A tyrosine on one of the last helices of the target, the SufBD protein, sits amid a patch of small and nonpolar side chains bordered by lysines and an arginine. A 91-residue minibinder lies against this patch. The complexes described here are computer models, so every structure and binding outcome is a prediction, with nothing measured.

Target sequence: MENITELIEKLYSKDDKAAYKALQLLEAESEKSNDVYKFFDRFVELIEDSNSYRRTRGIILIAVNAKWDTENKIDEIIDEYLKHILDEKPITSRQCIKVLPNIAKYKPELVEYITEALRKADTKIYKDSMQALVYKDIISALKKIN

Starting binder sequence: MEEEIKELKEEAEDIAYLIGYLKAYITEGGKAPEETEKVIKEAIEVIQSIFPDIKIKKIPKLEITKEREKLALKIFKEGLKKFKELKEKLQ

Modelled complex:
């Protein structure tokens, strides 16, 4: 079994299959323990990456570790996280929106902040075909949070 | 079939939630075209005929622009087609 450090390095791999498998293993470990949470700063680096797949992996890993965030690291970077509601890539935007209810579940102090960011998001920046899909995702997230 | 019904119920709950925002907007003096009000009424009737436990409540705080109303209308019409097809299968 690969250790957590090796799995995190695979998240930067150009081999999308290897990166996807590493993400799945890290998610599974995150459900069982806070061992993955100890690498939180690496996930913050991922969400700032120029590559949208890397941003998406960081977005997911931050959210699945919300229940372990006893150090309130999510609270510290929430503004940078919420920018991805309108990520330049609509696929990354949709993933961010879909996982926000999990953050709200474990971080009740952030619920109103997350809710307001979702309410304010204007999907006009995307092509017509994506505007309705992202808006529907926003409505679904608001329903799940409330 | 059971998975399809679960997905359609979740979509119906999302649509009911969006209808709640529109109803609050209209109650607060907002205006919606007659077509949008007719589609909302039909959507409520069809959704509740299939999923009677789904409630429609007014939900404030969402600003409804002209663009957001058009997106909502598109979402309602697409959902209505799916719900009507499901209703026929369940006869």
């Amino acid at each position: 079994m690969e250790n957590i450090t090796e799995l995190i390095e695979k998240l930067y791999s150009k081999d999308d299959k290897a990166a996807y498998k590493a993400l799945q293993l890290l998610e599974a470990e995150s459900e069982k323990s806070n061992d993955v949470y100890k690498f939180f700063d690496r996930f913050v680096e991922l969400i700032e990456d120029s590559n949208s797949y890397r941003r998406t992996r960081g977005i997911i890993l931050i959210a699945v570790n919300a229940k372990w965030d006893t150090e309130n690291k999510i609270d510290e970077i929430i503004d940078e996280y919420l920018k991805h509601i309108l990520d330049e890539k609509p696929i990354t935007s949709r993933q961010c929106i879909k996982v926000l209810p999990n953050i709200a579940k474990y971080k009740p102090e952030l619920v109103e902040y997350i809710t307001e960011a979702l309410r304010k998001a204007d999907t006009k920046i995307y092509k017509d075909s994506m505007q309705a899909l992202v808006y529907k995702d926003i409505i679904s997230a608001l329903k799940k949070i409330n | 079939m059971e998975e399809e019904i679960k997905e359609l119920k979740e979509e119906a709950e999302d649509i009911a939630y969006l209808i709640g925002y529109l109803k609050a907007y209209i109650t607060e003096g907002g205006k919606a075209p007659e077509e949008t009000e007719k589609v909302i009424k039909e959507a409520i009737e069809v959704i509740q005929s299939i999923f009677p436990d789904i409630k429609i409540k007014k939900i404030p705080k969402l600003e409804i622009t002209k663009e957001r109303e058009k997106l909502a209308l598109k979402i309602f019409k697409e959902g209505l087609k799916k719900f009507k097809e499901l209703k026929e299968k369940l006869q």

The binder's first helix runs along the target from that tyrosine, Y135, to the end of the chain. Its third helix and the preceding loop meet the target between R119 and K136. In each round, a script edits the incumbent, the best design so far, and the variant is compared with it.

## Round 1: position 37

With E to K at position 37, the binder's predicted grip on the target loosens. This position in the second helix has no steady contact with the target as either glutamate or lysine. Elsewhere, binder Y21 stops touching target I139, but the contacts do not show how a charge reversal would cause that. The starting design remains the incumbent.

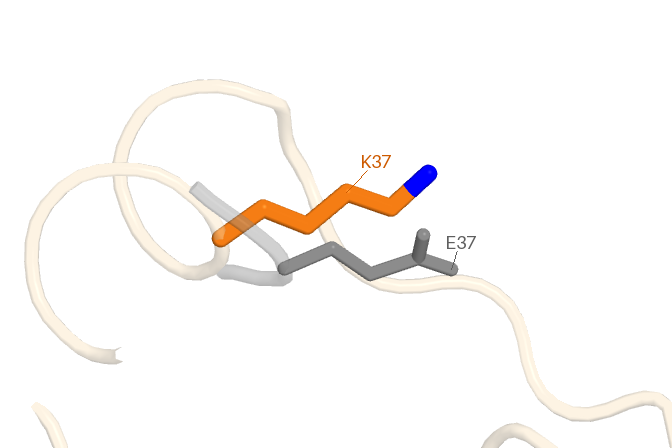
E to K at position 37, with no target residue near enough to draw; close-ups show old side chains in gray, new ones in orange and target residues in blue. In every panel, a dashed line is a polar contact in that particular model; the text counts only contacts that most of the models share.

## Round 2: positions 62, 68 and 75

This variant combines L to Q at position 62, R to F at position 68 and I to M at position 75. It is predicted to be a far weaker binder, with no reliable placement on the target.

In the incumbent, loop residue L62 rests against target R119, and I75 against target K136. Binder R68 lies on target Y135 and hydrogen bonds to the backbone of R119 and A121. Phenylalanine cannot make those bonds, which is a plausible cause, though any of the edits could contribute. All are dropped.

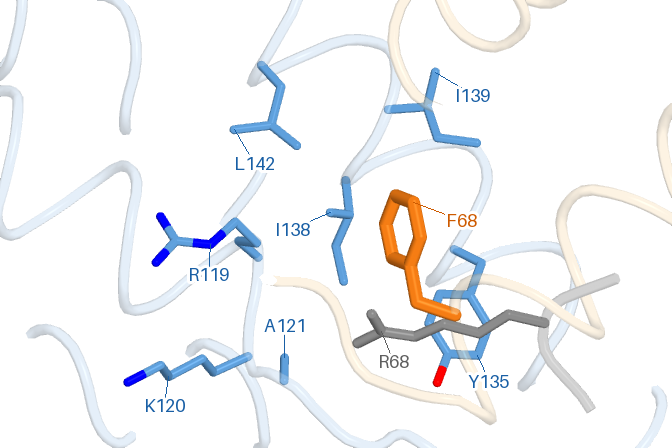
R to F at position 68, with target residues including R119, A121 and Y135.

## Round 3: position 17

If Y to W is made at position 17, the binder is expected to bind far worse, and the model no longer settles on a pose. Binder Y17, in the first helix, lies against target L142 and K143 and hydrogen bonds to N146 and the L142 backbone. Tryptophan is still aromatic, but it is bulkier and lacks the hydroxyl, so it may not fit the same space. The tyrosine stays.

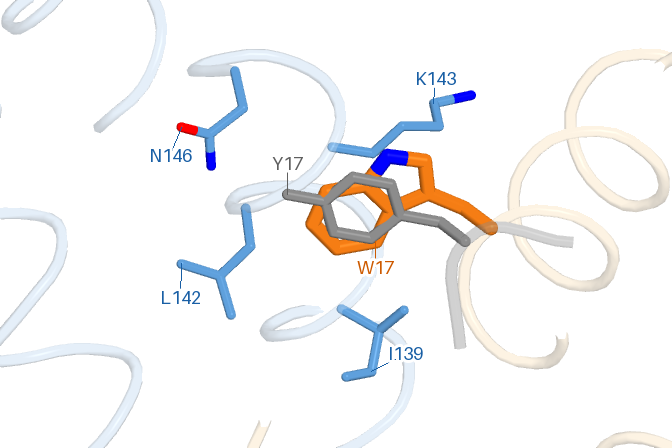
Y to W at position 17, beside target I139, L142, K143 and N146.

## Round 4: positions 21 and 88

With Y to L at position 21 and E to K at position 88, the modelled grip tightens. Binder Y21 packed against target I139 and L142, whereas the smaller leucine only grazes I139. Position 88, in the third helix, has no steady target contact before or after.

Binder K61 also loses its contact with target R119, easing an encounter between positive charges, while binder E67 loses its salt bridge to target K124. These mixed changes do not clearly explain the gain, and neither edit can claim it alone. Both enter the new incumbent.

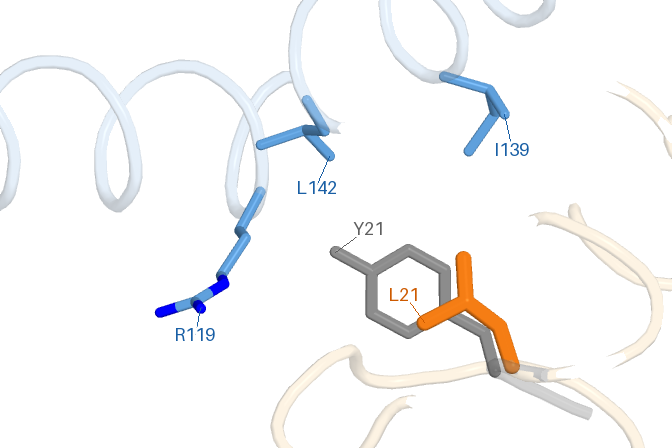
Y to L at position 21, with target R119, I139 and L142.

## Round 5: position 71

The variant with L to N at position 71 is computed to be much the weaker binder, and its pose is uncertain. Binder L71 reaches from the third helix to target Q131, A132 and Y135, where it can cover a methyl group and an aromatic ring. Asparagine is shorter and polar, so it probably covers that surface poorly. The incumbent keeps its leucine.

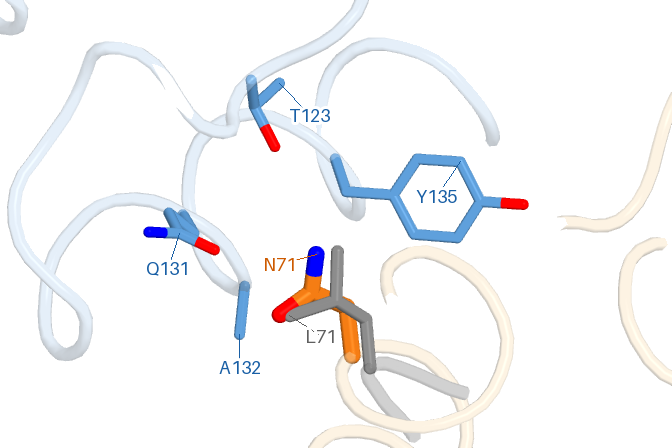
L to N at position 71, among target T123, Q131, A132 and Y135.

## Round 6: position 17

Making Y to E at position 17 leads to far worse predicted binding, with no dependable pose. In the current incumbent, Y17 packs against target L142 and K143, though its earlier hydrogen bonds are no longer seen. Glutamate might in principle pair with the lysine, but that apparently cannot replace a ring lying across nonpolar carbon. The edit is discarded.

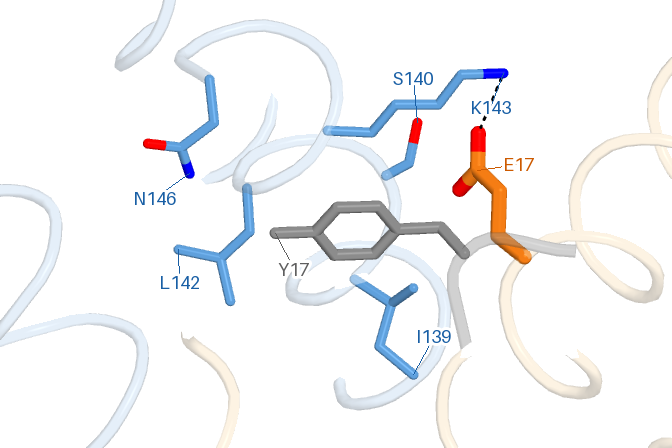
E in place of Y at position 17, near target I139, S140, L142, K143 and N146.

## Round 7: position 17

After Y to L at position 17, the predicted grip loosens sharply and the binder has no clear docking position. Leucine is nonpolar, which should suit target L142 and the carbon chain of K143. It lacks tyrosine's reach and flat face, however, suggesting that greasiness alone is not enough here. The incumbent stands.

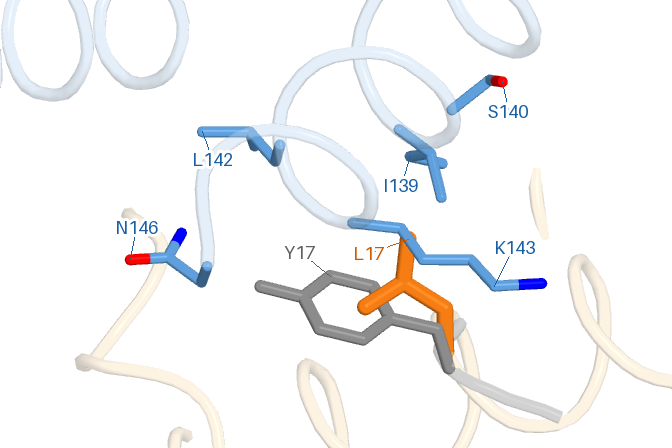
Y to L at position 17, with target residues including L142 and K143.

## Round 8: positions 17 and 71

This variant carries Y to F at position 17 and L to Q at position 71. It is modelled as a far weaker binder, without a trustworthy pose. Phenylalanine keeps the ring that meets target L142 and K143 but drops the hydroxyl. Glutamine puts a polar amide where leucine touched target Q131, A132 and Y135.

Given round 5, the glutamine could account for the loss by itself, so whether position 17 needs its hydroxyl stays open. Neither edit is kept.

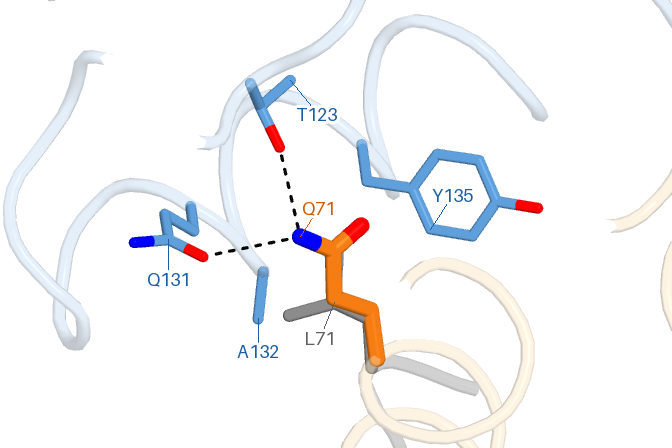
L to Q at position 71, next to target T123, Q131, A132 and Y135.

## Round 9: position 17

If Y to T is made at position 17, binding is predicted to be much worse, and no convincing complex emerges. Threonine has a hydroxyl, but on a short, branched side chain that probably cannot span target L142 and K143 as the ring does. It also favors helices only weakly. The binder retains Y17.

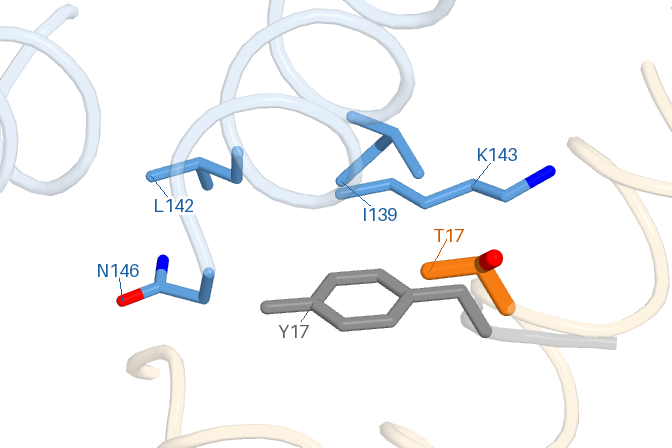
Y to T at position 17, alongside target I139, L142, K143 and N146.

## Round 10: position 18

With L to G at position 18, the computed grip loosens greatly and the pose becomes unreliable. Binder L18 sits against target Y135 and I139, at the nonpolar center of the site. Glycine removes that packing and makes the first helix more flexible, and either effect could explain the loss. The edit is set aside.

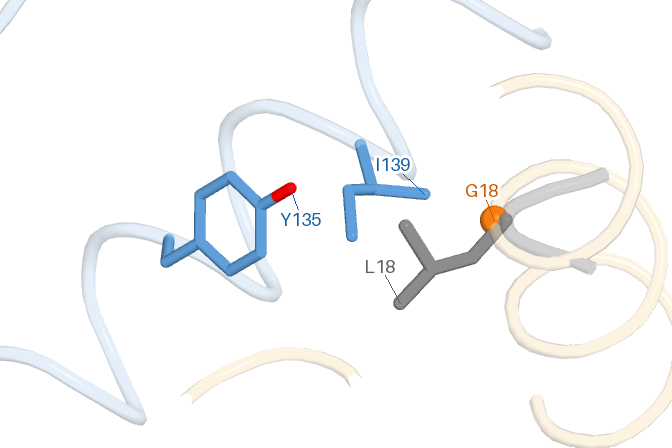
L to G at position 18, facing target Y135 and I139.

## Round 11: positions 13, 14 and 67

Here the edits are E to T at position 13, D to G at position 14 and E to F at position 67. The variant is expected to be the weaker binder by far, and the model cannot place it with confidence.

In the incumbent, E13 and D14 both form salt bridges with target K143, D14 also hydrogen bonds to target S140, and E67 leans on target K124. Stripping these acids from a lysine-rich surface plausibly costs a great deal, but the edits' separate effects are unknown. None is carried forward.

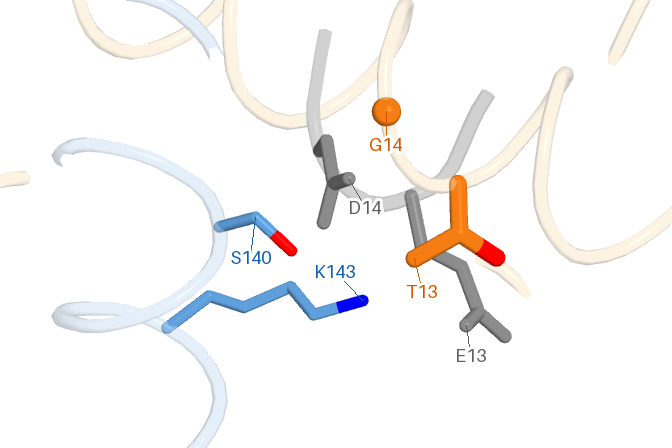
D to G at position 14 and E to T at position 13, near target S140 and K143, with the variant laid onto the earlier design's pose.

## Round 12: position 17

Making Y to D at position 17 gives far worse predicted binding, again without a settled pose. Aspartate is short and charged, a poor substitute for a ring against target L142 and K143. With larger, smaller, nonpolar and acidic replacements all faring badly, the likely requirement is a close match to tyrosine's shape. The incumbent is unchanged.

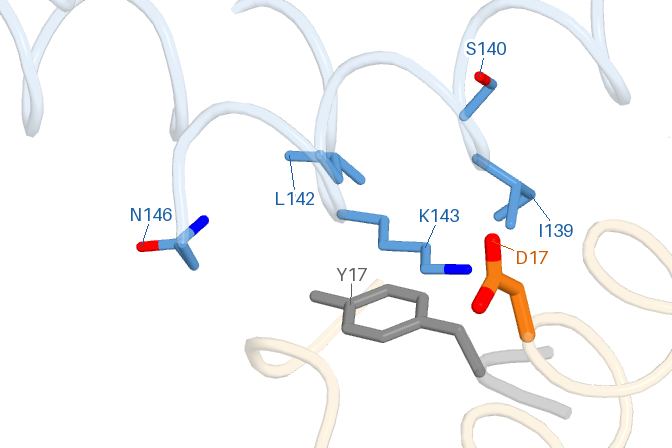
Y to D at position 17, with target I139, S140, L142, K143 and N146.

## Round 13: positions 24, 33 and 37

With A to G at position 24, P to S at position 33 and E to K at position 37, the predicted grip tightens. These positions lie in the first helix, the following loop and the second helix, and none holds a steady target contact before or after. The contacts therefore leave the gain unexplained.

The edit at position 37 lowered predicted binding by itself in round 1, on a different background, so it may be a passenger or may depend on the other changes. All three join the incumbent.

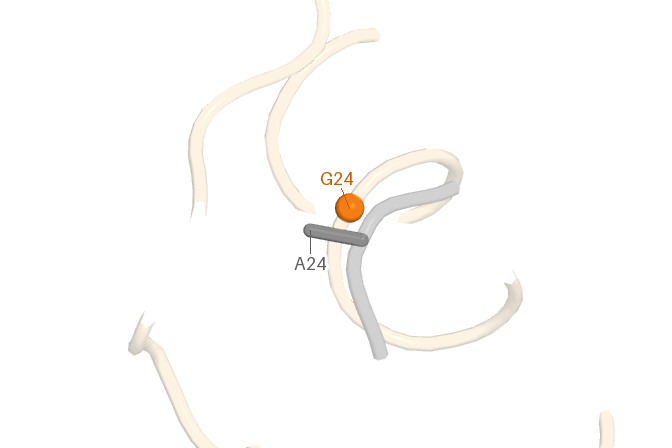
A to G at position 24, with no target residue close enough to draw.

## Round 14: position 27

The variant with T to E at position 27 is predicted to bind about as strongly as the incumbent. Neither side chain engages the target from this spot in the first helix, and the added negative charge seems to matter little without a partner. The threonine is retained.

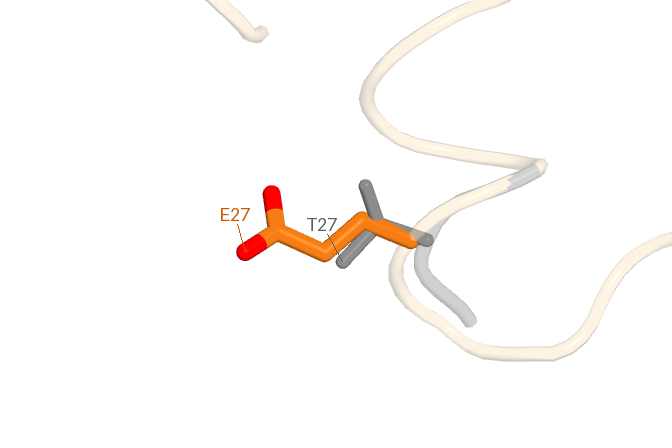
T to E at position 27, too far from the target for any of its residues to appear.

## Round 15: position 71

If L to E is made at position 71, the binder is expected to bind far worse, with no credible pose. Leucine's neighbors on the target, Q131, A132 and Y135, offer no positive charge to compensate for burying a carboxylate. As with asparagine, the likely problem is a polar group on a surface that suits hydrocarbon. The edit is dropped.

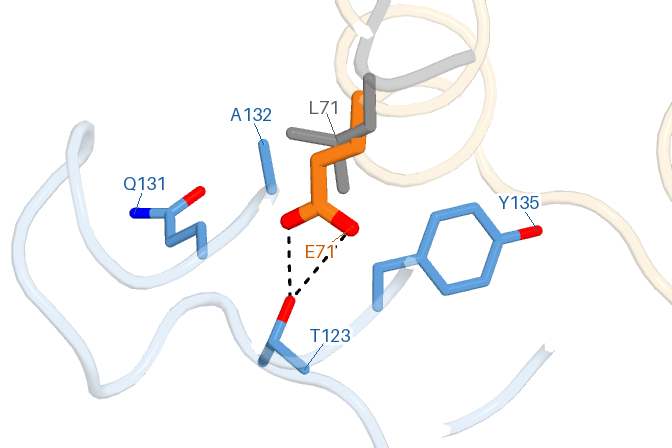
L to E at position 71, amid target T123, Q131, A132 and Y135.

## Round 16: position 14

After D to R at position 14, the modelled grip loosens drastically and the binder's placement is in doubt. Binder D14 nestles against target S140, hydrogen bonds to it and forms a salt bridge with K143. Arginine brings a long, positive side chain toward that lysine, probably causing both repulsion and crowding. Unlike round 11, this result isolates position 14, and the aspartate stays.

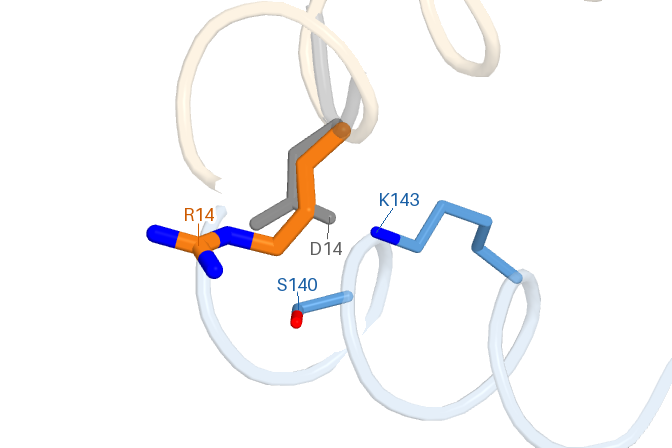
D to R at position 14, beside target S140 and K143, with the variant laid onto the earlier design's pose.

## Round 17: position 71

The variant with L to M at position 71 is computed to be the weaker binder, though it loses less than the polar replacements do. Methionine still packs against target Q131, A132 and Y135, while nearby binder K74 loses its contact with A132. Nonpolar character appears enough to preserve the pose, and leucine's compact, branched shape may simply fit better. The incumbent keeps L71.

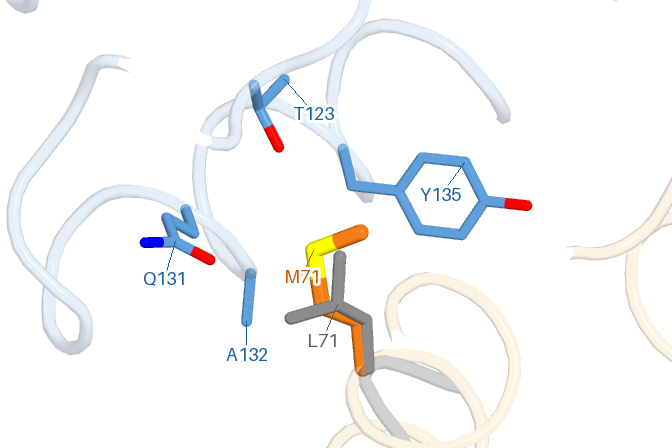
L to M at position 71, with target T123, Q131, A132 and Y135.

## Round 18: position 25

If Y to W is made at position 25, predicted binding improves. Neither ring makes steady contact with the target from this part of the first helix. The larger one might alter the binder's own packing, but the interface contacts offer no explanation. The variant becomes the incumbent.

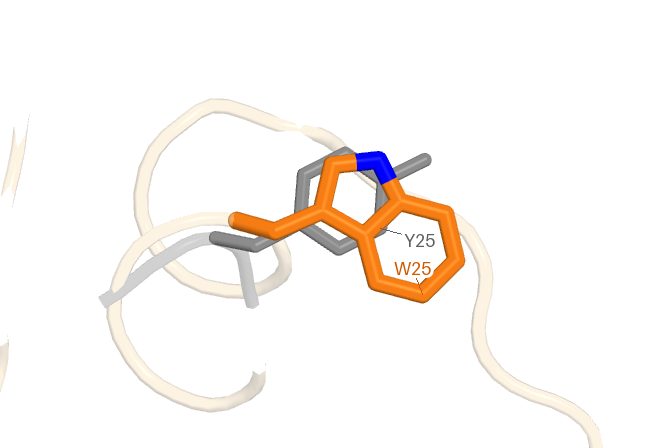
Y to W at position 25, with no target residue within drawing range.

## What the target favors

The round 18 design is the best overall, predicted to bind far better than the start and with a confidently modelled interface. It carries L21, G24, W25, S33, K37 and K88.

Final binder sequence: MEEEIKELKEEAEDIAYLIGLLKGWITEGGKASEETKKVIKEAIEVIQSIFPDIKIKKIPKLEITKEREKLALKIFKEGLKKFKELKKKLQ

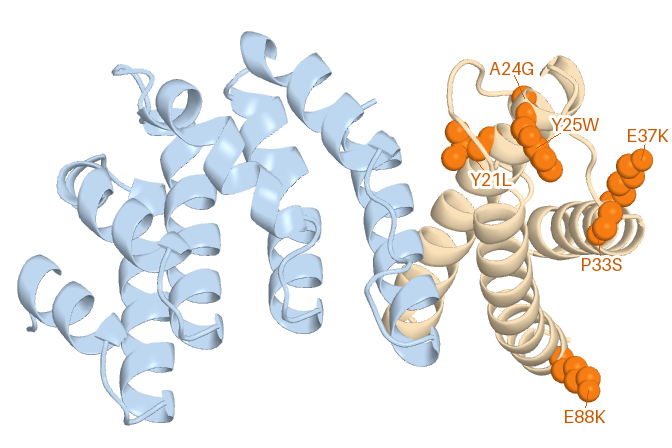
The final complex, with the target in pale blue, the binder in pale orange and side chains that differ from the start as orange spheres.

None of those new residues holds a steady target contact in the final model. The predicted gains come from changes at or beyond the edge of the interface, with its central residues left intact.

At that center, the predictions favor tyrosine at binder position 17 against target L142 and K143, leucine at 18 against Y135 and I139, and leucine at 71 against Q131, A132 and Y135. They also favor aspartate at 14, paired with target S140 and K143.

Around the center, binder E10, E11, E13 and E67 form salt bridges with target K144, K136, K143 and K124, respectively. Binder R68 ties onto the target backbone at R119 and A121, while L62 and I75 rest on R119 and K136. These residues look worth keeping, although none is tested alone.

The predictions argue against glycine at 18, polar or charged side chains at 71, arginine at 14, and trading the tyrosine at 17 for a bulkier ring or a nonaromatic side chain. They favor a binder that fits closely over the nonpolar patch and offers acidic side chains to the lysines around it.